How a nanobody meets an ASCH domain protein

The most distinctive residue of this site is a tryptophan on one of the target's helices, with acidic residues close by that invite positive charge. The target is an ASCH domain-containing protein from Vibrio cholerae, and the sequence shown may be only one of its domains. The binder is a nanobody, which reaches its target mainly through three loops, CDR1, CDR2 and CDR3. Each shift in binding described here is a prediction, not a measurement, and the structures are modelled too.

Target sequence: DLLLRGEKRASCSLEYWYSQKGELMPQVGHLQVVTNWDGKPICIIEITSVSKCQYNQVSEDFAASEGEGDKSLAWWQEAHRNFFSRECHELGIEFREDMLLVLEHFKVVYH

Starting binder sequence: QVQLVESGGGLVQPGRSLRLSCAASGYSISDRRVAWYRQAPGKQRELVASIRKHYMANYADSVKGRFTISRDNGKNTVYLQMNSLKPEDTAVYYCNVGGREYWGQGTQVTVSS

Structure prediction before any mutation:
Amino acid sequence: DLLLRGEKRASCSLEYWYSQKGELMPQVGHLQVVTNWDGKPICIIEITSVSKCQYNQVSEDFAASEGEGDKSLAWWQEAHRNFFSRECHELGIEFREDMLLVLEHFKVVYH
Amino acid sequence: QVQLVESGGGLVQPGRSLRLSCAASGYSISDRRVAWYRQAPGKQRELVASIRKHYMANYADSVKGRFTISRDNGKNTVYLQMNSLKPEDTAVYYCNVGGREYWGQGTQVTVSS
Repeated sequence: DLLLRGEKRASCSLEYWYSQKGELMPQVGHLQVVTNWDGKPICIIEITSVSKCQYNQVSEDFAASEGEGDKSLAWWQEAHRNFFSRECHELGIEFREDMLLVLEHFKVVYH
Repeated sequence: QVQLVESGGGLVQPGRSLRLSCAASGYSISDRRVAWYRQAPGKQRELVASIRKHYMANYADSVKGRFTISRDNGKNTVYLQMNSLKPEDTAVYYCNVGGREYWGQGTQVTVSS
């Protein structure tokens, strides 16, 4: 719902997925299908920018663009520390505050 | 103990469809990245499709428009719907949850006339 209302315009993930686990790097202009929790397609997004940034250097503007929680950096940091710490544990690596993330911006192009 | 069991493969003619399933046990798929990989003989394992953070699905160019990854969190199961199958889709298909080295035996898909 945040995505369809235009409140969520960005996302991020550990760069480790792309460099070490074979995940496909997002590219400007690429289309991705978004599903709901039940796995049903709800929209298509187009990637508008891709960049890399260390977790501890993510800006307030990016946190607001992700649109989650109260859109603050503090909320973003706590939520993502928890999420990335679990991911790192399951990947067999240690979470670090300076870990590299891939940041992507996007727009809804079909609903 | 975590186990992933892939099923649904088979021998089919080009242009046909198959639906693969991956049942997970001992480990919840909820809120985790799920993915399908494949490995053809003599080739490196390659990513076919994934559902990443925030339920964003991504696909290899070679399968885009033909394959659909999905999940049923209530059944702890990941699916891959494979339409318009081609001989080059022939491979053993594997699922992965959360990035840990939990690989099942895979399920063979063979597309041949």

Numbering runs sequentially along each chain. The tryptophan is the target's Trp17. In the starting model, binder Arg33 packs against it and forms a salt bridge with target Glu23. Arg32 pairs with target Glu90, Arg52 with Glu104, and binder Glu101 with Lys21. CDR2 runs along target residues 33 to 35, partly through backbone hydrogen bonds. Each step below tries substitutions on the best design so far, the baseline.

Problem: The first step changes three neighbours in CDR2: His54Arg, Tyr55Phe and Met56Gly. His54 packs on target Lys8 and hydrogen-bonds to Glu68. Tyr55 holds Thr35 through its backbone and packs on Trp37. Met56 packs on Ser11, Ile45 and Phe106. Is this trio deleterious to predicted binding of the target?

Solution: Yes, it is predicted to be deleterious, and the baseline stays. Arg54 gains a salt bridge with Glu68, Phe55 moves onto Val34, Ile45 and Phe106, and Gly56 forms a backbone hydrogen bond with Val33. Arg52, Lys53 and Ala57 each lose a hydrogen bond. Those losses may outweigh the gains, but the model doesn't show which substitution is to blame.

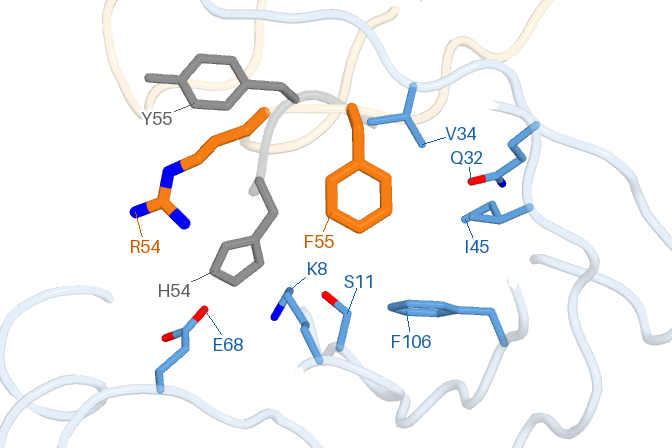
His54Arg and Tyr55Phe near target residues Lys8, Val34, Glu68 and Phe106, with the old side chains gray, the new ones orange and the target's residues blue. Here and below, any dashes link polar atoms that lie close in one sampled model; only those that persist from model to model count as bonds in the text.

Problem: The next step touches all three loops: Arg32His in CDR1, Tyr55Ala in CDR2 and Arg100Leu in CDR3. Arg32 pairs with target Glu90 although Arg86, a like charge, is near. Tyr55 holds Thr35 and packs on Trp37, and Arg100 packs on Glu90. What do these substitutions do to the binder's predicted affinity?

Solution: They lower it, by prediction, so the baseline is unchanged. His32 keeps only a hydrogen bond to Glu90 and packs on Arg86, Leu100 still packs on Glu90, and Ala55 makes only slight contact with Val33, Val34 and Thr35. Alanine is much smaller than tyrosine, which probably costs contact, though the three changes can't be separated.

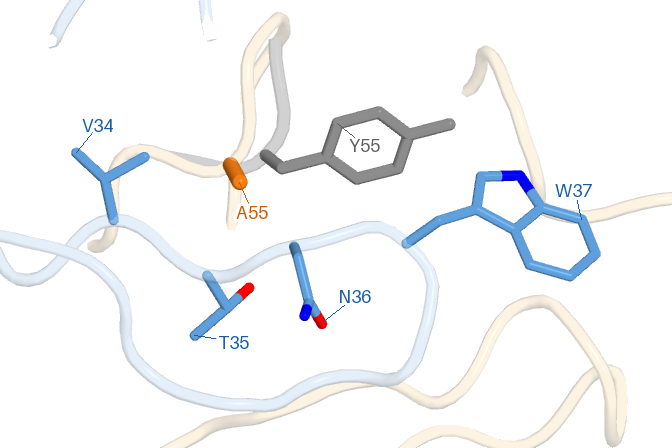
Tyr55Ala beside target residues Val34, Thr35, Asn36 and Trp37.

Problem: Now His54Arg is tried alone. His54, in CDR2, packs on target Lys8 and hydrogen-bonds to Glu68. Could the substitution cost the binder some of its predicted grip?

Solution: Yes, the grip is predicted to loosen, and the baseline keeps His54. Arg54 reaches neither former partner and only grazes Thr35 and Asn36. Arg52 trades a hydrogen bond to Gln32 for one to Ser13, Asn58 loses its bond to the backbone of Leu24, and Arg100 leaves Glu90. The lost contacts probably explain the result.

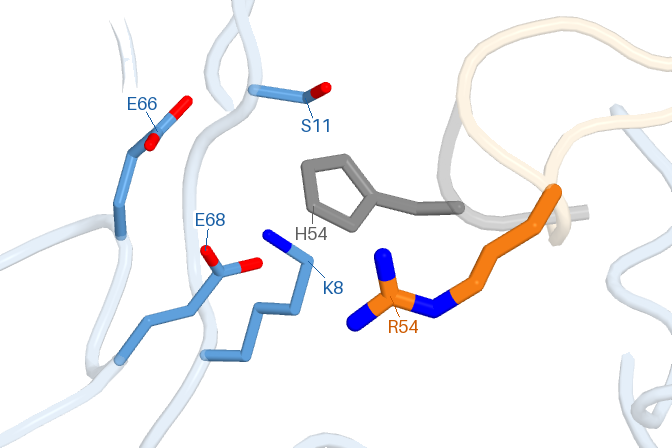
His54Arg near target residues Lys8, Ser11, Glu66 and Glu68.

Problem: Gly99, in CDR3, lies lightly against target Trp17, Lys21, Glu90 and Leu91. Does Gly99Ser reduce predicted binding?

Solution: Yes, the model expects weaker binding, and the baseline keeps glycine. Ser99 packs more fully on Trp17, Glu90 and Leu91, yet Arg32 no longer packs on Glu90. The added side chain may crowd its neighbours, but the contacts alone don't settle it.

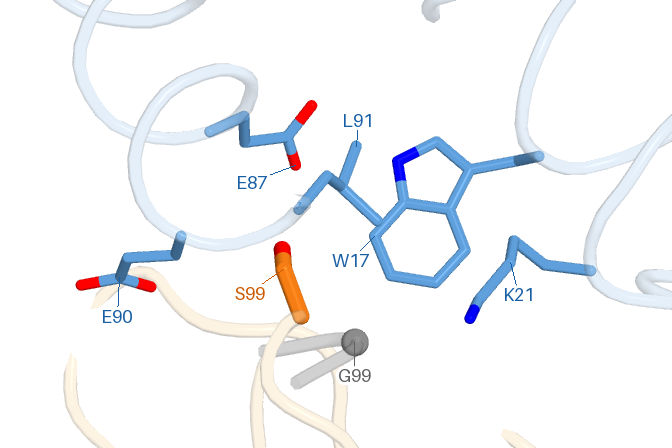
Gly99Ser beside target residues Trp17, Lys21, Glu87, Glu90 and Leu91.

Problem: This step replaces three arginines: Arg33Met in CDR1, Arg52Asn in CDR2 and Arg100Asn in CDR3. Arg33 packs on target Trp17 and pairs with Glu23. Arg52 pairs with Glu104, packs on Glu23 and hydrogen-bonds to Tyr18 and Gln32. Arg100 packs on Glu90. Is the trio deleterious to predicted binding?

Solution: Yes, severely so by prediction, and the baseline stands. The model can't place this variant reliably, so there are no new contacts to read. Three positive charges vanish from a site rich in glutamate, which is a likely reason for the large drop.

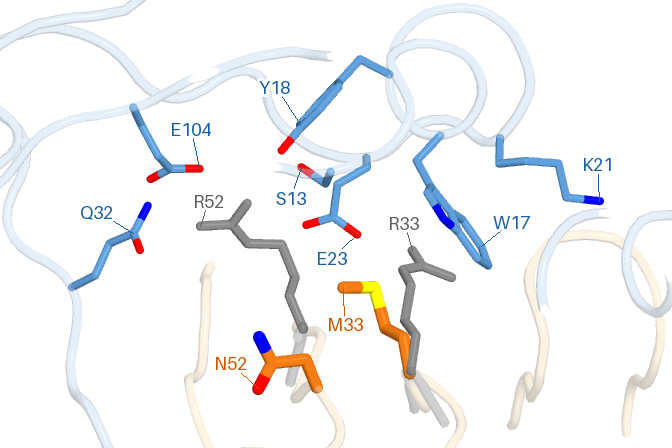
Arg33Met and Arg52Asn, laid onto the earlier design's pose, near target residues Trp17, Tyr18, Glu23 and Glu104.

Problem: Another CDR2 trio follows: Lys53Asn, His54Arg and Tyr55Phe. Lys53 hydrogen-bonds to target His80 and packs on Phe83, His54 contacts Lys8 and Glu68, and Tyr55 holds Thr35 through its backbone and packs on Trp37. What does the trio do to the binder's predicted affinity?

Solution: It raises it, by prediction, and all three substitutions join the baseline. Asn53 hydrogen-bonds to Ser11, and Arg54 lies lightly near Glu68 and Phe83. Phe55 keeps its backbone bonds to Thr35 while packing on Lys8 and Val34. Phenylalanine, less polar than tyrosine, may suit Val34 better. Since His54Arg alone fared worse, the gain depends on its companions, but their shares are unknown.

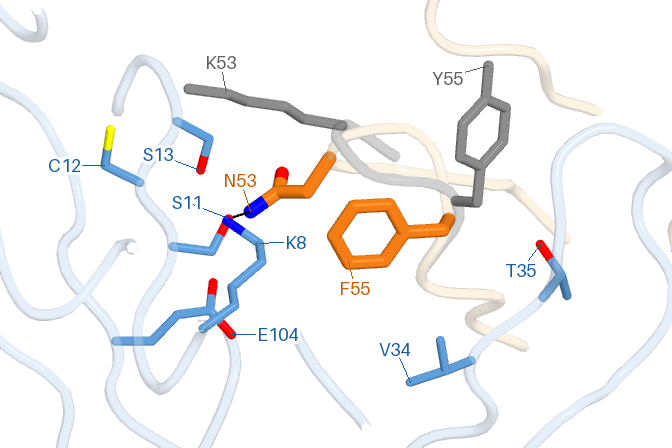
Tyr55Phe and Lys53Asn near target residues Lys8, Ser11, Val34 and Thr35.

Problem: This step pairs Arg32Phe in CDR1 with Ala57Gly in CDR2. Arg32 pairs with target Glu90 and packs on both Glu90 and Arg86. Ala57 shares a backbone hydrogen bond with Val33. Could the pair cost the binder some of its predicted grip?

Solution: Yes, the predicted grip loosens greatly, and neither substitution is kept. No reliable pose emerges, so the new contacts are unknown. Phenylalanine carries no charge to answer Glu90, which probably contributes. The part played by Ala57Gly can't be isolated.

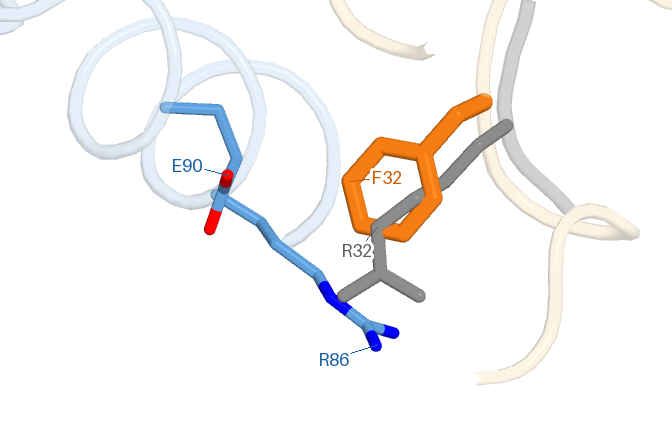
Arg32Phe beside target residues Arg86 and Glu90.

Problem: Next come Ser50Val and Ala57Thr in CDR2, with Arg100Gln in CDR3. Ser50 hydrogen-bonds to target Glu23, Ala57 shares a backbone hydrogen bond with Val33, and Arg100 packs on Glu90. Does the trio reduce predicted binding?

Solution: No, predicted binding holds at about the same level, and the baseline is left as it was. Val50 packs on Glu23, Thr57 only skims Gln32 and Val33, and Gln100 still packs on Glu90. Arg33 gains hydrogen bonds to Ser13 and Tyr18, while Arg52 and Asn58 lose contacts with Glu23. Gains and losses may simply cancel.

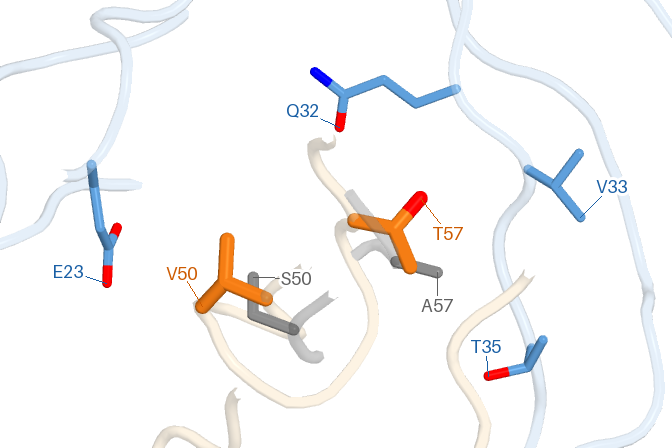
Ala57Thr and Ser50Val near target residues Glu23, Gln32, Val33 and Thr35.

Problem: Ile51Met in CDR2 is joined by Arg100Lys in CDR3. Ile51 has slight contact with target Thr35 and Gly39, and Arg100 packs on Glu90. Are these substitutions deleterious to predicted binding?

Solution: Yes, they are predicted to be deleterious, and the baseline keeps both original residues. Lys100 still packs on Glu90 and keeps the positive charge, so lost charge isn't the explanation. Met51 touches Thr35 only faintly. Phe55 loses its packing on Lys8 and one backbone bond to Thr35, and Asn58 loses a bond to Glu23. These indirect losses are the likelier cause.

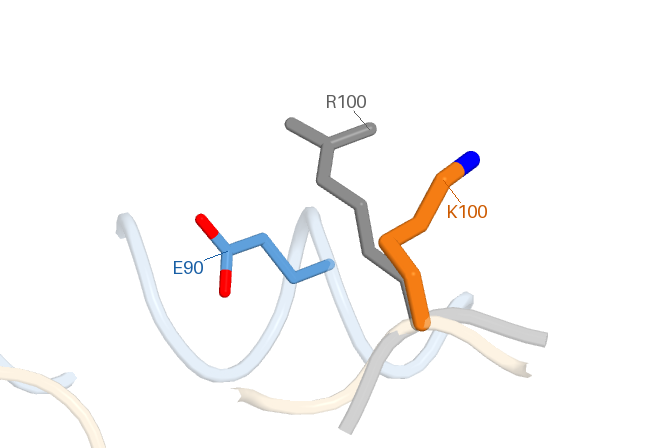
Arg100Lys beside target residue Glu90.

Problem: This step combines Arg33Lys in CDR1 with Gly98Asp and Glu101Ser in CDR3. Arg33 packs on target Trp17 and pairs with Glu23, Gly98 sits lightly by Trp17 and Glu90, and Glu101 pairs with Lys21. What does the trio do to predicted affinity?

Solution: It lowers it greatly, by prediction, and nothing is carried forward. Lys33 keeps both the packing and the salt bridge. Asp98, however, sits against Glu90 with the same negative charge, Ser101 has no lasting contact, and Arg32 no longer packs on Arg86 or Glu90. Repulsion at Glu90 is a plausible factor, though three changes share the result.

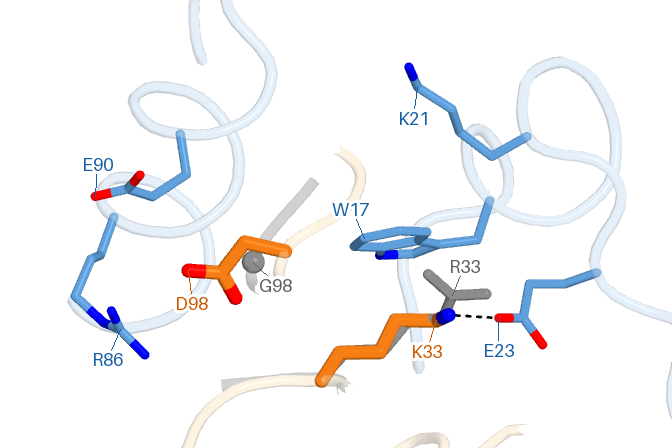
Arg33Lys and Gly98Asp near target residues Trp17, Glu23, Arg86 and Glu90.

Problem: Val34Met, in CDR1, is paired with Met56Gly, in CDR2. Val34 has no lasting target contact, while Met56 packs on target Ile45, Glu104 and Phe106. Could the pair cost the binder some of its predicted grip?

Solution: No, the grip is predicted to tighten, and both substitutions enter the baseline. The whole pose shifts. Gly56 forms a backbone hydrogen bond to Gln32, and Arg33 gains hydrogen bonds to Ser13 and Tyr18 and packs on Glu23. Tyr37 and Arg52 give up some contacts. Glycine's small size may make room for the shift, but the credit is shared, and Met34 itself touches nothing steadily.

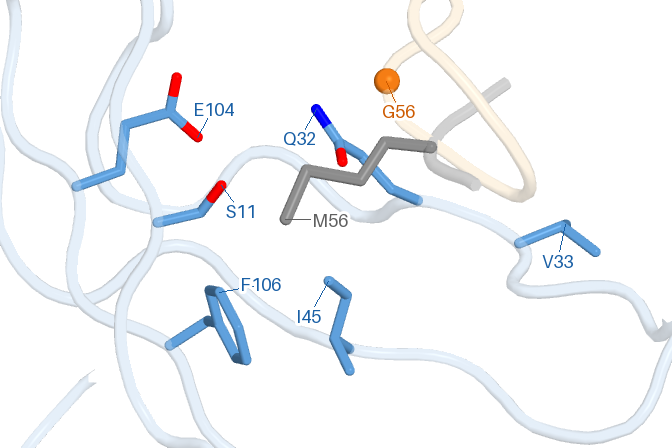
Met56Gly near target residues Ser11, Gln32, Ile45, Glu104 and Phe106.

Problem: Three CDR1 residues change together: Ser30Phe, Asp31Met and Met34Ala. Ser30 packs on target Trp37. Asp31 holds Arg86 through a salt bridge and a backbone hydrogen bond. Met34 has no steady contact. Does the trio reduce predicted binding?

Solution: Yes, it is predicted to reduce it greatly, and the baseline stays put. The model finds no trustworthy pose. Methionine can't supply the negative charge that pairs with Arg86, a probable part of the loss, though not one that can be isolated.

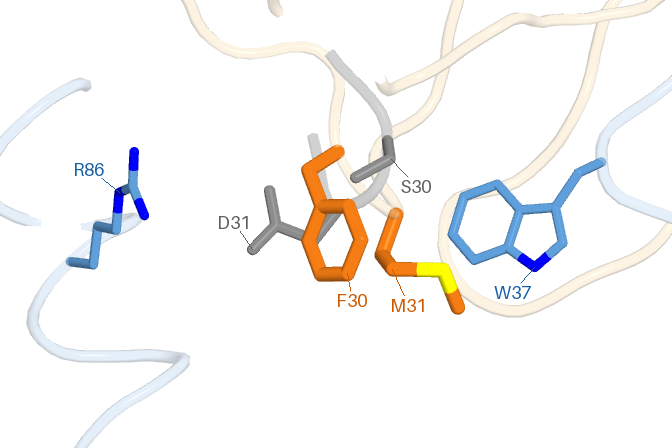
Asp31Met and Ser30Phe near target residues Trp37 and Arg86.

Problem: This step takes Arg33Tyr in CDR1 with Ser50Gly and Arg54Phe in CDR2. Arg33 pairs with target Glu23, packs on Trp17 and hydrogen-bonds to Ser13 and Tyr18. Ser50 hydrogen-bonds to Glu23. Arg54 holds Thr35 through its backbone and packs on Thr35 and Asn36. Is the trio deleterious to predicted binding?

Solution: Yes, strongly deleterious by prediction, and none of it is kept. Again there is no dependable pose to inspect. Tyrosine lacks the positive charge that meets Glu23, which may explain part of the drop.

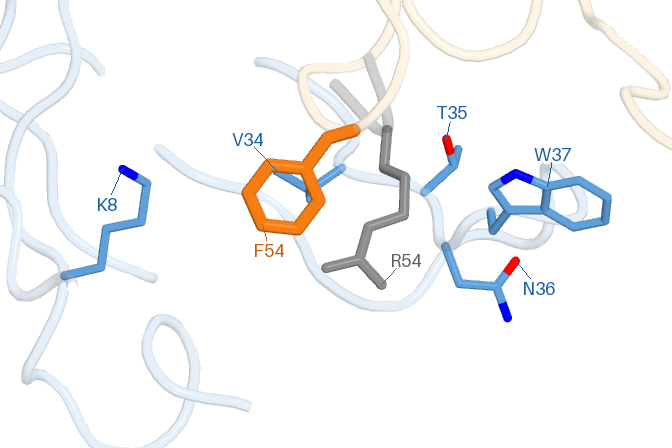
Arg54Phe near target residues Lys8, Val34, Thr35, Asn36 and Trp37.

Problem: Arg33His now tests that CDR1 position alone. Arg33 still has its salt bridge to target Glu23, its packing on Trp17 and its hydrogen bonds to Ser13 and Tyr18. What does the substitution do to predicted affinity?

Solution: It lowers it greatly, by prediction, so Arg33 remains in the baseline. His33 still packs on Trp17 and Glu23 but loses the salt bridge and both hydrogen bonds. Arg54 gains a salt bridge with Glu68 yet drops its backbone bonds to Thr35. Histidine is smaller and usually uncharged, so it is probably a poorer partner for Glu23.

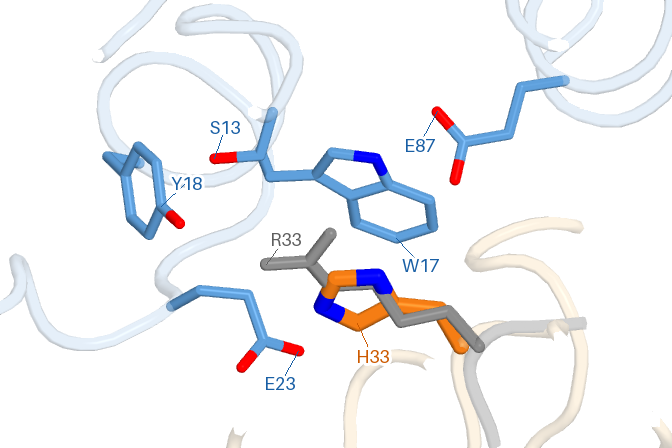
Arg33His near target residues Ser13, Trp17, Tyr18 and Glu23.

Problem: Gly98, in CDR3, lies lightly against target Trp17, Glu90 and Leu91. Could Gly98Tyr cost the binder some of its predicted grip?

Solution: Yes, the predicted grip loosens greatly, and the baseline keeps glycine. Tyr98 does pack on Trp17, but Arg33 loses its bond to Tyr18, Leu47 its packing on Glu23, and Ser50 its bond to Glu23. The bulky ring probably disturbs these neighbours.

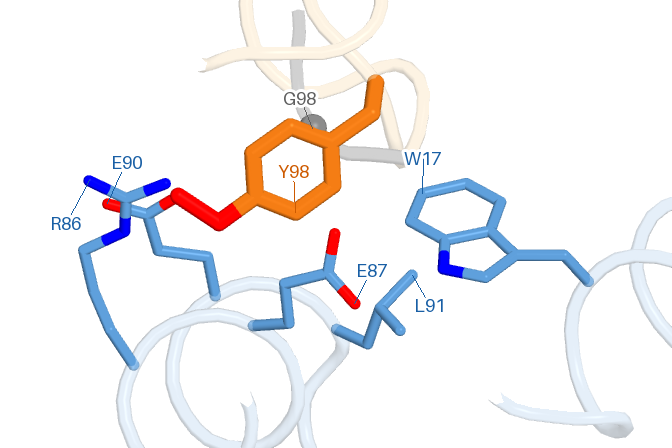
Gly98Tyr near target residues Trp17, Arg86, Glu90 and Leu91.

Problem: Tyr27, in CDR1, hydrogen-bonds to target Glu90 in the starting model but has no steady contact in the current baseline. Does Tyr27Val reduce predicted binding?

Solution: No, it is predicted to increase it, and Val27 joins the baseline. Val27 touches nothing on the target either. The one listed gain is a salt bridge between Arg100 and Glu90. Any benefit is therefore indirect, and the contacts don't show how it arises.

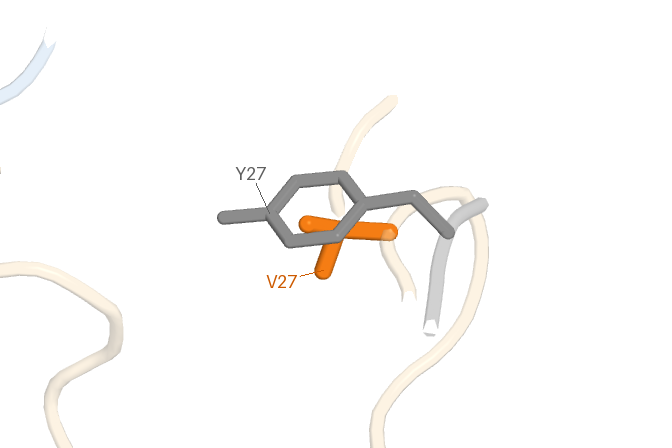
Tyr27Val, with no target residue close enough to be drawn.

Problem: This step combines Arg52Ile and Ala57Val in CDR2 with Gly99Ser in CDR3. Arg52 pairs with target Glu104 and hydrogen-bonds to Ser11 and Ser13. Ala57 rests lightly by His30 and Gln32, and Gly99 by Trp17, Lys21, Glu90 and Leu91. Is the trio deleterious to predicted binding?

Solution: Yes, severely deleterious by prediction, and the baseline is unchanged. The model offers no reliable pose. Isoleucine has no charge to pair with Glu104, a likely contributor among three changes.

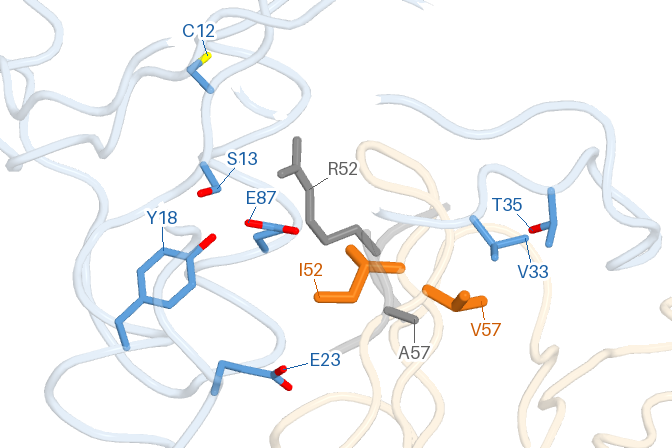
Arg52Ile and Ala57Val near target residues Ser13, Tyr18, Glu23, Val33 and Thr35.

The best design overall is therefore the baseline that includes Tyr27Val. It differs from the start by Tyr27Val, Val34Met, Lys53Asn, His54Arg, Tyr55Phe and Met56Gly, and its predicted binding is far better.

Final binder sequence: QVQLVESGGGLVQPGRSLRLSCAASGVSISDRRMAWYRQAPGKQRELVASIRNRFGANYADSVKGRFTISRDNGKNTVYLQMNSLKPEDTAVYYCNVGGREYWGQGTQVTVSS

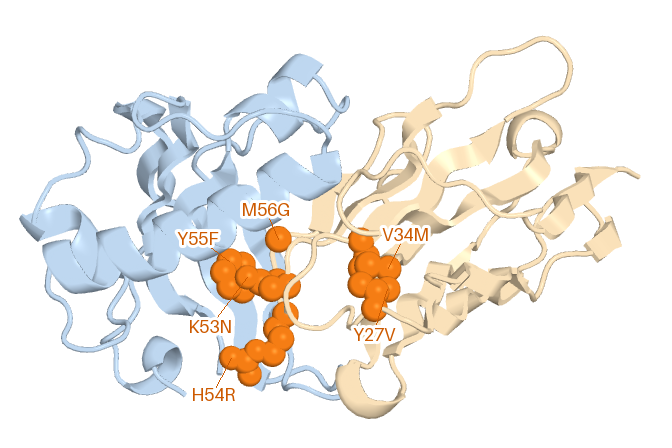
The whole final complex, with the target pale blue, the binder pale orange and the side chains that differ from the start shown as orange spheres.

What does this target want from a binder? The predictions favor positive charge facing its glutamates. Arg33 is the clearest case: histidine alone brings a large loss, and methionine, lysine and tyrosine each appear in steps that fare far worse, so even a retained charge may not suffice. Arg32 facing Glu90 and Arg52 facing Glu104 also look important, though they change only in company. Position 100 seems more tolerant, since glutamine there accompanies an unchanged result. Asp31 facing Arg86 and Glu101 facing Lys21 offer the opposite charge where the target is positive, but each is tested only once, among other changes.

In CDR2, the predictions favor an aromatic residue at 55, with phenylalanine in the best design, and they accept glycine at 56. Both also appear in the losing first step, so their value depends on context. Arginine at 54 does too: it fares worse alone but belongs to a winning trio. Position 57 gives no clean rule. In CDR3, the predictions favor leaving Gly98 and Gly99 small, as a side chain added alone at either one weakens predicted binding. Above all, avoid removing the arginines, placing negative charge near Glu90, or filling the space by Trp17 simply to gain contact. Whether any of these designs really binds remains unknown.